Designing a minibinder for a Bacillaceae four helix bundle protein

The binder covers a mostly helical face of its target, a four helix bundle protein from Bacillaceae. On this face, methionine, valine, tryptophan and tyrosine side chains lie among charged and polar ones. The binder has 76 residues and meets the face mainly with its second and third helices.

Target sequence: MQNKRLYLPDYHNLIVYQKAMDLVDLIKLLKVKLPSKEEQRLWKLVTSIPVRIAYGNSQFYENQKDYSLKMALNSARKVNELLLSISNERAIDQRIFQDLTGITIEICKILSRMINRETK

Starting binder: EYEKLLEFIRELDELYEEVKAEIENGDVDMEEAVDEFMDILYEAARNISRESFGVIIYIFDRKMNELYDLLEERRR

Predicted starting complex, target first:
């Protein structure tokens, strides 16, 4: 260890947390006009993923940790569904769409492994 | 910007104090409190940088830990 860094939360090192933060950044690049309710739903779902991962990782009680991670997984699945719905109804930059759906699927896979607790 | 980050931190502090008072009075609904915190976090995610949003998430996490500790103390 060359240098002691500023304190970083335990979840900062989680690959899934970092990918969830990447997803938040990528959503800002989605330049599609959405109805106000649909846009709000998308942002709430996307935002909840990194928040639930961080909050779940810090829980003292195992059942609360499990619940938070399941909520994050559910949100990620719904983000994927919403992204597909948007792409069917509107013109979307295909590269941005592929990046969004790809990272969302990766998040789902990682969260599923964490929830199953098999050697993870 | 930095000013936006400080405003969101202030909003978190204000809600934290409201929830703390509810716990002390025995009138708290923690799921509802989390939903109210999430409203602040949603706005932050849209309006500040990734690094600043990470700070907001950290502050939220710390405040929730403090609130749950207080709730556990009250149950005793």
């Amino acid at each position: 260890m060359q240098n002691k860094r500023l304190y970083l939360p335990d979840y900062h090192n989680l690959i899934v947390y970092q990918k969830a933060m990447d997803l938040v950044d990528l959503i800002k690049l989605l330049k599609v006009k959405l109805p106000s309710k649909e846009e709000q739903r998308l942002w709430k779902l996307v935002t909840s993923i990194p928040v639930r991962i961080a909050y779940g990782n810090s829980q003292f009680y195992e059942n609360q940790k499990d619940y938070s991670l399941k909520m994050a997984l559910n949100s990620a699945r719904k983000v994927n569904e919403l992204l597909l719905s948007i792409s069917n109804e509107r013109a979307i930059d295909q590269r941005i769409f592929q990046d969004l759906t790809g990272i969302t699927i990766e998040i789902c896979k990682i969260l599923s492994r964490m929830i199953n607790r098999e050697t993870k | 910007e930095y000013e936006k980050l400080l405003e969101f931190i202030r909003e978190l502090d204000e809600l934290y104090e409201e929830v703390k008072a509810e716990i002390e009075n025995g009138d708290v609904d923690m799921e509802e409190a989390v939903d109210e915190f999430m409203d602040i976090l949603y706005e932050a995610a849209r309006n500040i940088s990734r690094e600043s949003f990470g700070v907001i998430i950290y502050i939220f996490d710390r405040k929730m830990n403090e609130l749950y500790d207080l709730l556990e103390e009250r149950r005793r």

All structures and binding outcomes here come from computer prediction, not from measurement. Each mutant is made from the template, the best design so far, and compared with it.

1. Q: In the starting binder, Met64 rests on target Tyr55, and Asp69 only grazes target Phe60. Does M64Y+D69S help or harm binding? A: Neither, really, in the prediction, so the template stays. Binder Tyr64 still rests on target Tyr55, and Ser69 has no lasting contact. Binder Tyr68 shifts from target Tyr55 to Tyr61. Position 64 seems to accept a ring in place of methionine.

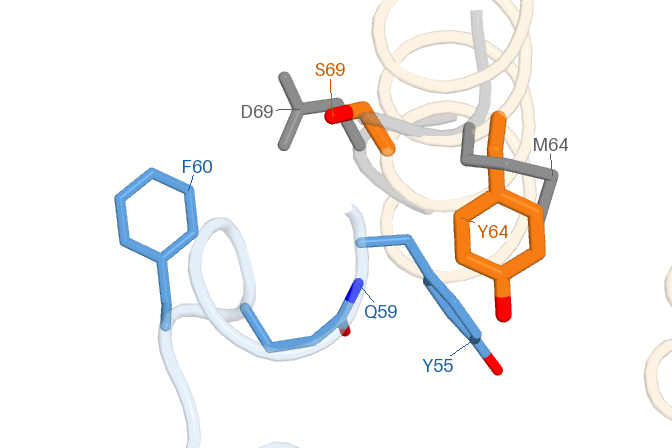
The M64Y+D69S swaps near target Tyr55, Gln59 and Phe60, with old side chains gray, new ones orange and target residues blue. These views use one predicted model apiece and draw its polar contacts as dashes; only those that persist from model to model count as bonds in the text.

2. Q: Binder Val34 just brushes target Arg52 and Tyr55. After V34F, how well does the binder bind? A: Far better than before, the model predicts, and this mutant becomes the template. Phe34 lies against target Val51 and Arg52. Binder Glu31 gains a salt bridge to target Arg52 and contact with Tyr67, while binder Asp35 pairs with target Lys44, though some contacts with target Tyr55 go. The ring probably fills space that valine could not reach.

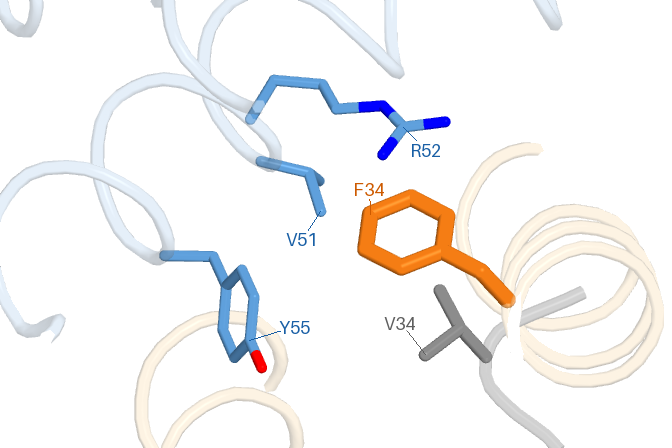
The V34F swap with target Val51, Arg52 and Tyr55.

3. Q: Binder Phe34 sits against target Val51 and Arg52. Should I prioritize F34Y when choosing binders to make? A: No, deprioritize it; predicted binding falls sharply, and Phe34 stays. Tyr34 hydrogen-bonds to target Arg52 but leaves Val51, and the salt bridges from binder Glu31 and Asp35 disappear. The added hydroxyl needs a polar partner, which may draw the ring out of its nonpolar seat.

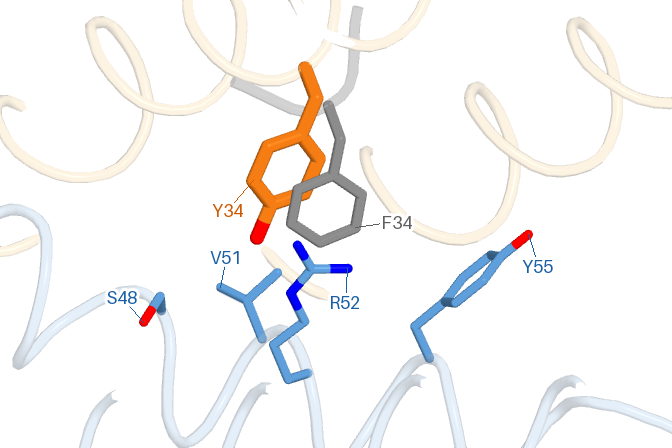
The F34Y swap with target Ser48, Val51, Arg52 and Tyr55.

4. Q: Binder Glu31 forms a salt bridge with target Arg52 and a hydrogen bond with Tyr67, while binder Asp61 hydrogen-bonds to target Ser58. Is E31D+D61V affinity-enhancing, affinity-reducing or neutral? A: Neutral, as computed, so it is not adopted. The shorter Asp31 loses hold of the target, while Val61 settles on target Ala54 and Tyr55. A loss at one position may offset a gain at the other.

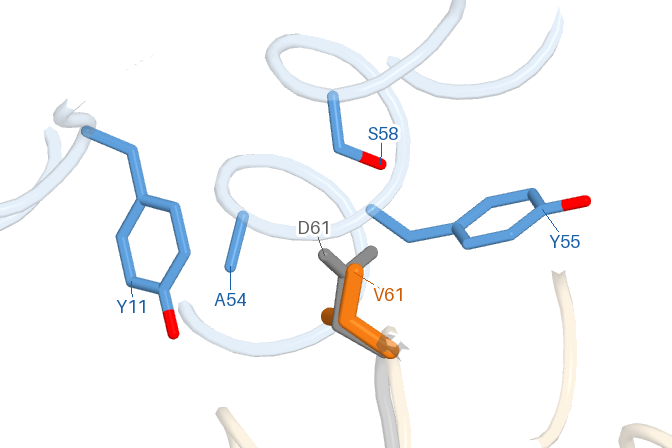
The D61V swap with target Tyr11, Ala54, Tyr55 and Ser58.

5. Q: Binder Met38 touches target Lys44, Thr47, Ser48 and Val51. Plainly, does M38L help or harm? A: Neither, by the prediction, and Met38 stays. Leu38 reaches only target Ser48 and Val51, which suggests that covering those residues is enough here.

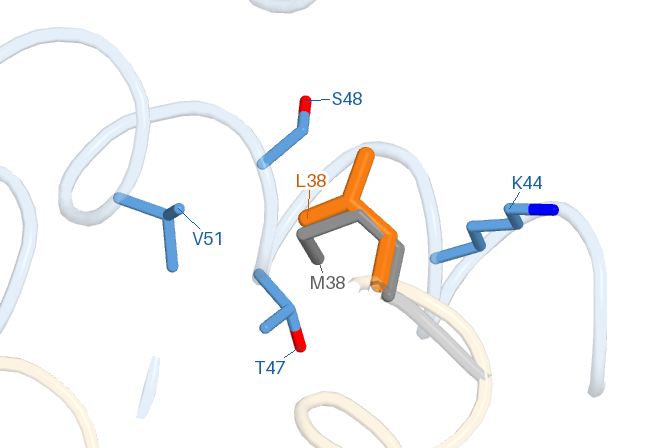
The M38L swap with target Lys44, Thr47, Ser48 and Val51.

6. Q: Binder Arg46 pairs with target Glu39 and leans on Trp43, and binder Asp61 hydrogen-bonds to target Ser58. How well does the binder bind after R46K+D61V? A: It is expected to bind better, and both swaps enter the template. Lys46 keeps target Trp43 without the salt bridge, and Val61 again covers target Ala54 and Tyr55. Valine plausibly suits that nonpolar patch, a benefit E31D may have masked in mutant 4, but neither new swap is tested alone.

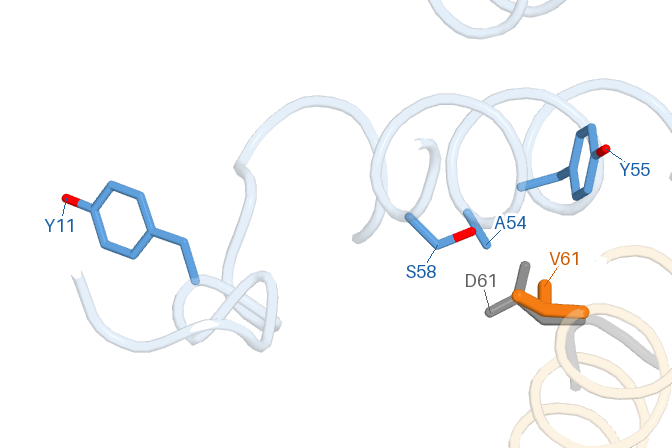
The D61V swap with target Tyr11, Ala54, Tyr55 and Ser58.

7. Q: Binder Tyr58 has no stable target contact in this template. Does Y58N deserve priority? A: No particular reason; predicted binding is about unchanged, and the template stands. Asn58 also finds no lasting partner, though binder Asn65 gains a hydrogen bond to target Ser58. The side chain at binder position 58 probably contributes little.

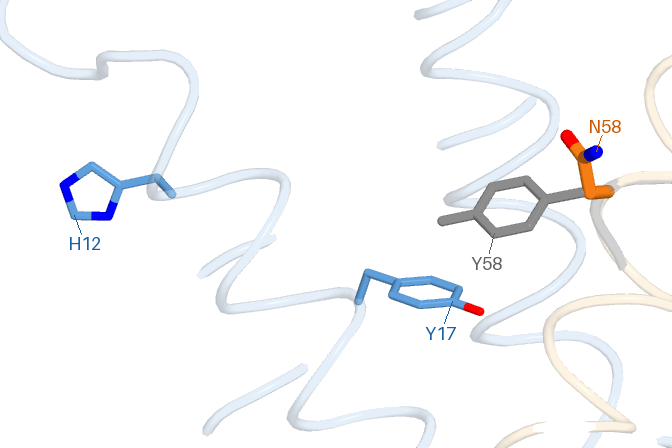
The Y58N swap with target His12 and Tyr17.

8. Q: Binder Phe60 rests on target Val51. How would you classify the effect of F60A on affinity? A: Neutral in the model, so Phe60 remains. Ala60 falls short of the target, while binder Phe53 picks up target Val24 and binder Ile57 picks up target Pro50. These neighbours may make up for the missing ring.

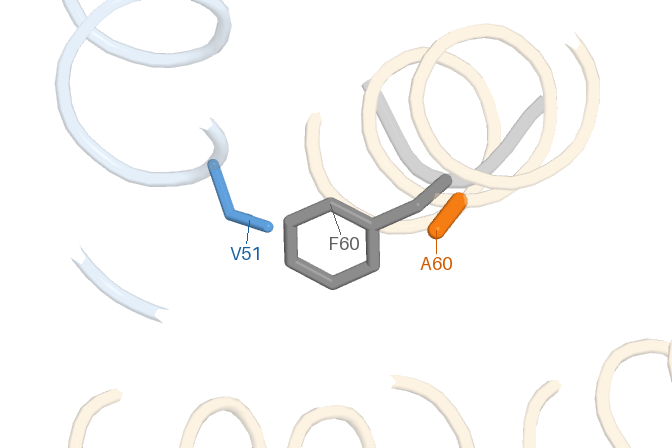
The F60A swap with target Val51.

9. Q: Binder Ala45 sits against target Trp43. Does A45I help or harm binding? A: It harms predicted binding and is dropped. Ile45 touches target Val24, Trp43 and Thr47 and makes a backbone hydrogen bond with Lys28. However, binder Phe53 leaves target Thr47, and binder Asp35 loses its salt bridge. The branched side chain may crowd a close fit and disturb contacts elsewhere.

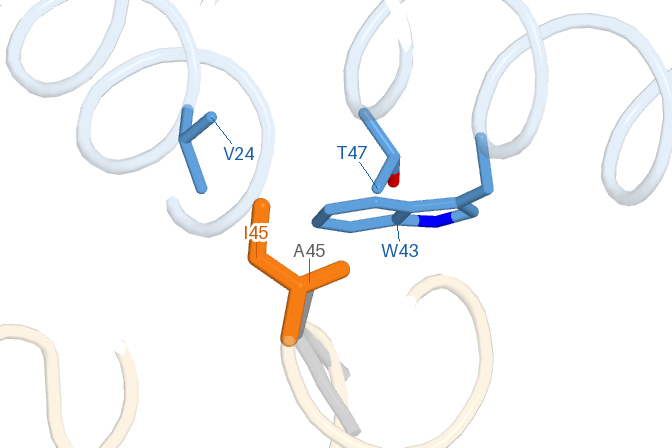
The A45I swap with target Val24, Trp43 and Thr47.

10. Q: Binder Tyr42 hydrogen-bonds to target Gln40 and covers Trp43, Lys44 and Thr47. Binder Arg50 forms salt bridges with target Asp22 and Asp25, hydrogen-bonds to Gln18 and touches Met21. After Y42F+R50Y, how well does the binder bind? A: Far less well, by prediction, and neither swap is kept. Phe42 touches only target Gln40, and Tyr50 lies on target Met21 and Asp25 without arginine's polar bonds. Binder Glu31 also loses its contacts. Removing a positive charge from an acidic patch is a likely cause, although Y42F may share the blame.

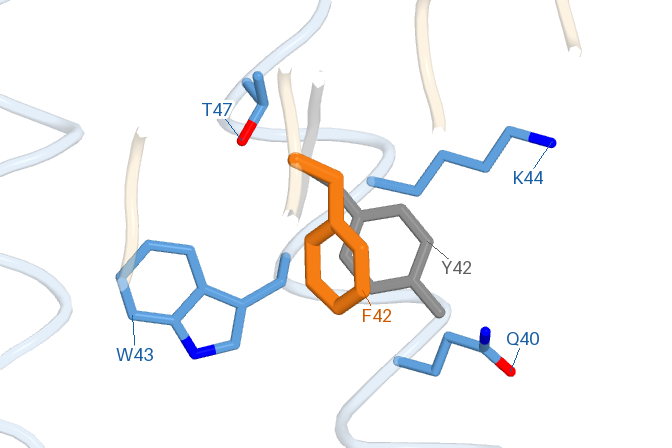
The Y42F swap with target Gln40, Trp43, Lys44 and Thr47.

11. Q: Binder Val61 covers target Ala54 and Tyr55, and binder Glu72 touches and hydrogen-bonds to target Tyr61. Should I prioritize V61L+E72I? A: No; computed binding falls, so the template holds. Leu61 keeps valine's partners and adds target Tyr11, while Ile72 has no steady partner. The lost hydrogen bond or leucine's extra bulk could be responsible, and this pair cannot separate them.

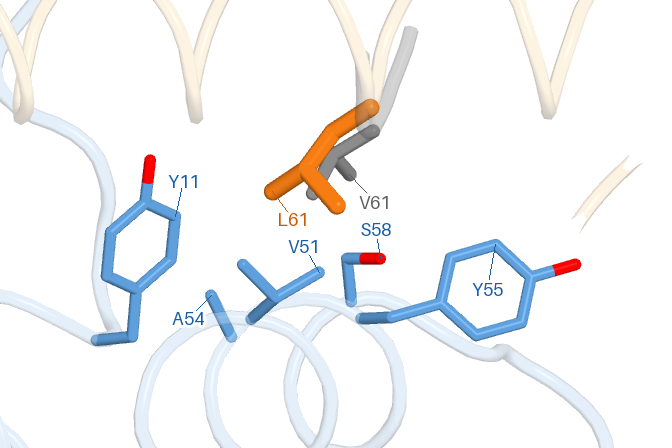
The V61L swap with target Tyr11, Val51, Ala54, Tyr55 and Ser58.

12. Q: Binder Asp35 forms a salt bridge with target Lys44, and binder Met64 rests on target Tyr55. Does D35W+M64W enhance affinity, reduce it or leave it alone? A: It is predicted to be neutral and is set aside. Trp35 lies along target Lys44 and Ser48, and Trp64 stays on target Tyr55. The new packing may merely repay the lost salt bridge and binder Glu31's lost hold on target Tyr67.

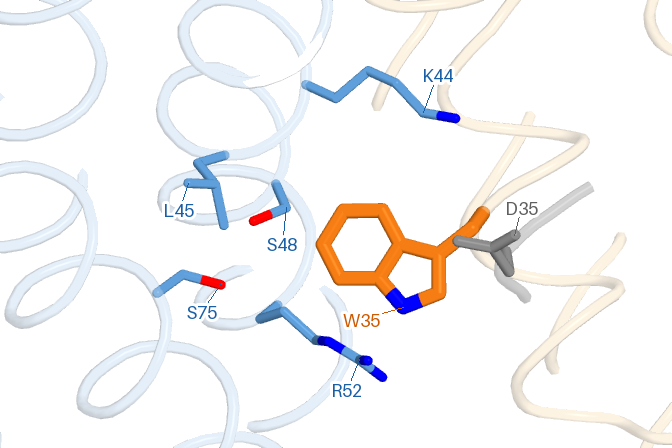
The D35W swap with target Lys44, Leu45, Ser48, Arg52 and Ser75.

13. Q: Binder Lys46 leans on target Trp43. Is K46T a help or a harm? A: A harm to modelled binding, so Lys46 stays. Thr46 still touches target Trp43, but binder Ala45 no longer does. Binder Tyr42 loses its hydrogen bond to target Gln40, and binder Phe34 leaves target Val51. Short, branched threonine may support this helix less well than the long lysine or arginine.

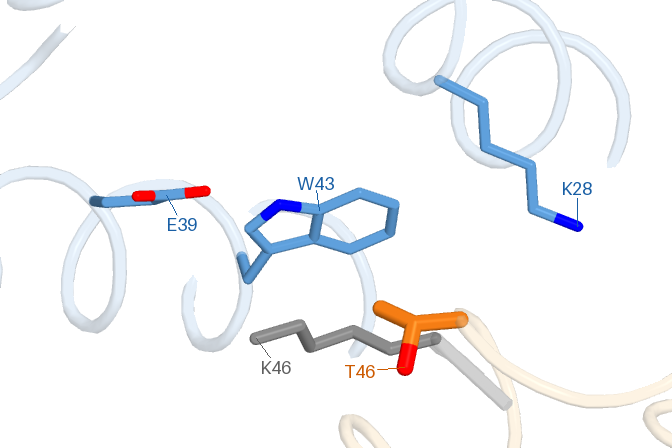
The K46T swap with target Lys28, Glu39 and Trp43.

14. Q: Binder Tyr42 contacts target Gln40, Trp43, Lys44 and Thr47, and binder Tyr68 rests on target Tyr55. After Y42T+Y68K, how well does the binder bind? A: Better than before, the model predicts, and both swaps join the template. Thr42 keeps target Trp43 and Lys44, Lys68 hydrogen-bonds to target Gln59 and Gln64, and binder Asn65 bonds to target Ser58. Lysine's flexible reach plausibly suits this polar edge, though neither swap can take sole credit. Since binder Tyr42 is replaceable here, R50Y looks the likelier culprit in mutant 10.

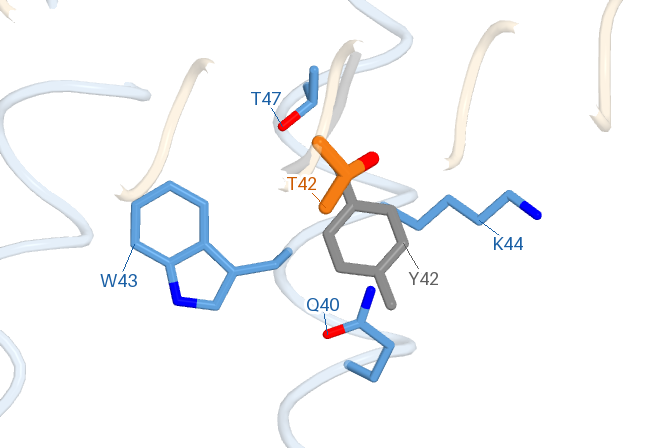
The Y42T swap with target Gln40, Trp43, Lys44 and Thr47.

15. Q: Binder Phe53 lies against target Met21 and Thr47. Is F53W worth prioritizing? A: Not particularly; expected binding is much the same, and Phe53 stays. Trp53 also reaches target Val24, Pro50 and Val51, while binder Ala45 leaves target Trp43. There seems to be room for a larger ring, but the contacts do not explain why it gains nothing.

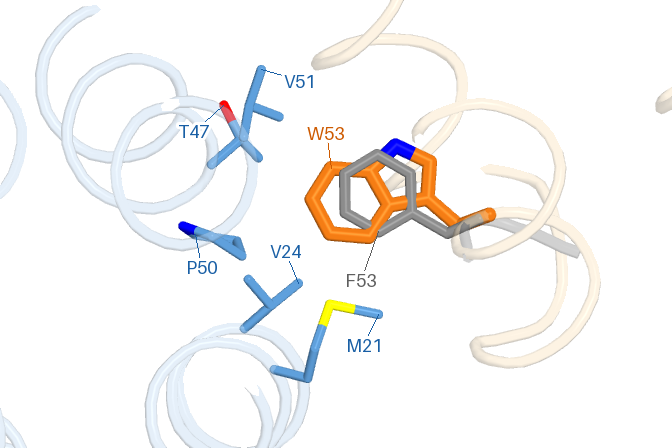
The F53W swap with target Met21, Val24, Thr47, Pro50 and Val51.

16. Q: Binder Glu43 only skims target Gln40. Is E43D affinity-enhancing, affinity-reducing or neutral? A: Neutral by prediction, and the template is unchanged. Asp43 makes no lasting contact. The charge is conserved, and there is probably little to lose at this fringe position.

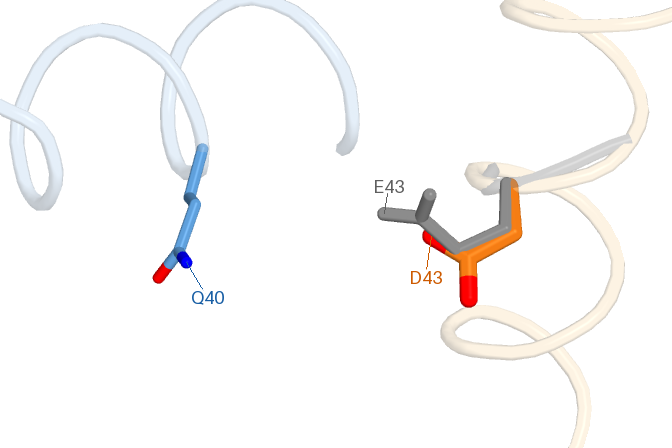
The E43D swap with target Gln40.

The best design overall is mutant 14, which carries V34F+Y42T+R46K+D61V+Y68K. It is predicted to bind far better than the starting binder, and its interface is modelled with confidence.

Final binder: EYEKLLEFIRELDELYEEVKAEIENGDVDMEEAFDEFMDILTEAAKNISRESFGVIIYIFVRKMNELKDLLEERRR

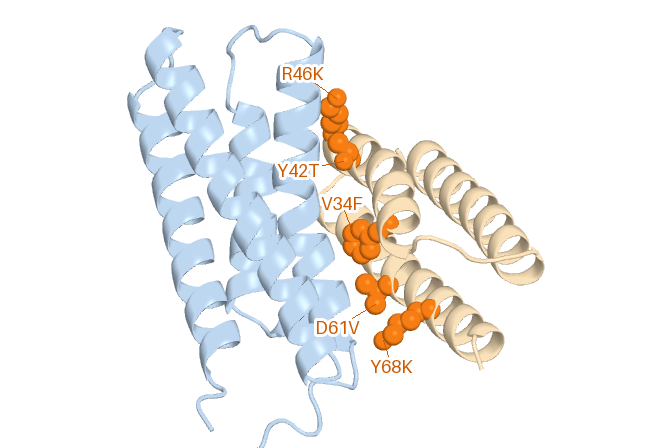
The whole final complex, with the target pale blue, the binder pale orange and the side chains that differ from the start as orange spheres.

The predictions favor a binder that covers target Val51, Ala54 and Tyr55 with nonpolar side chains. The clearest preference is phenylalanine at binder position 34, and valine at 61 has support from a paired swap. Binder Met38, Leu41, Phe53, Ile57 and Met64 extend this core, with leucine tolerated at 38 and tryptophan at 53. Beside target Trp43, the model prefers a small residue at binder position 45 and a long, positive one at 46.

Around the core, the favored design matches charges and hydrogen bonds. Binder Arg50 meets target Asp22 and Asp25, binder Glu31 meets target Arg52, and binder Asp35 and Asp39 meet target Lys44. Binder Lys68, which arrives together with Thr42, reaches target Gln59 and Gln64.

The predictions argue against F34Y, A45I and K46T, and against the pairs Y42F+R50Y and V61L+E72I. They favor side chains that fit their own patch and leave neighbouring contacts intact, and they give no general reward for extra bulk.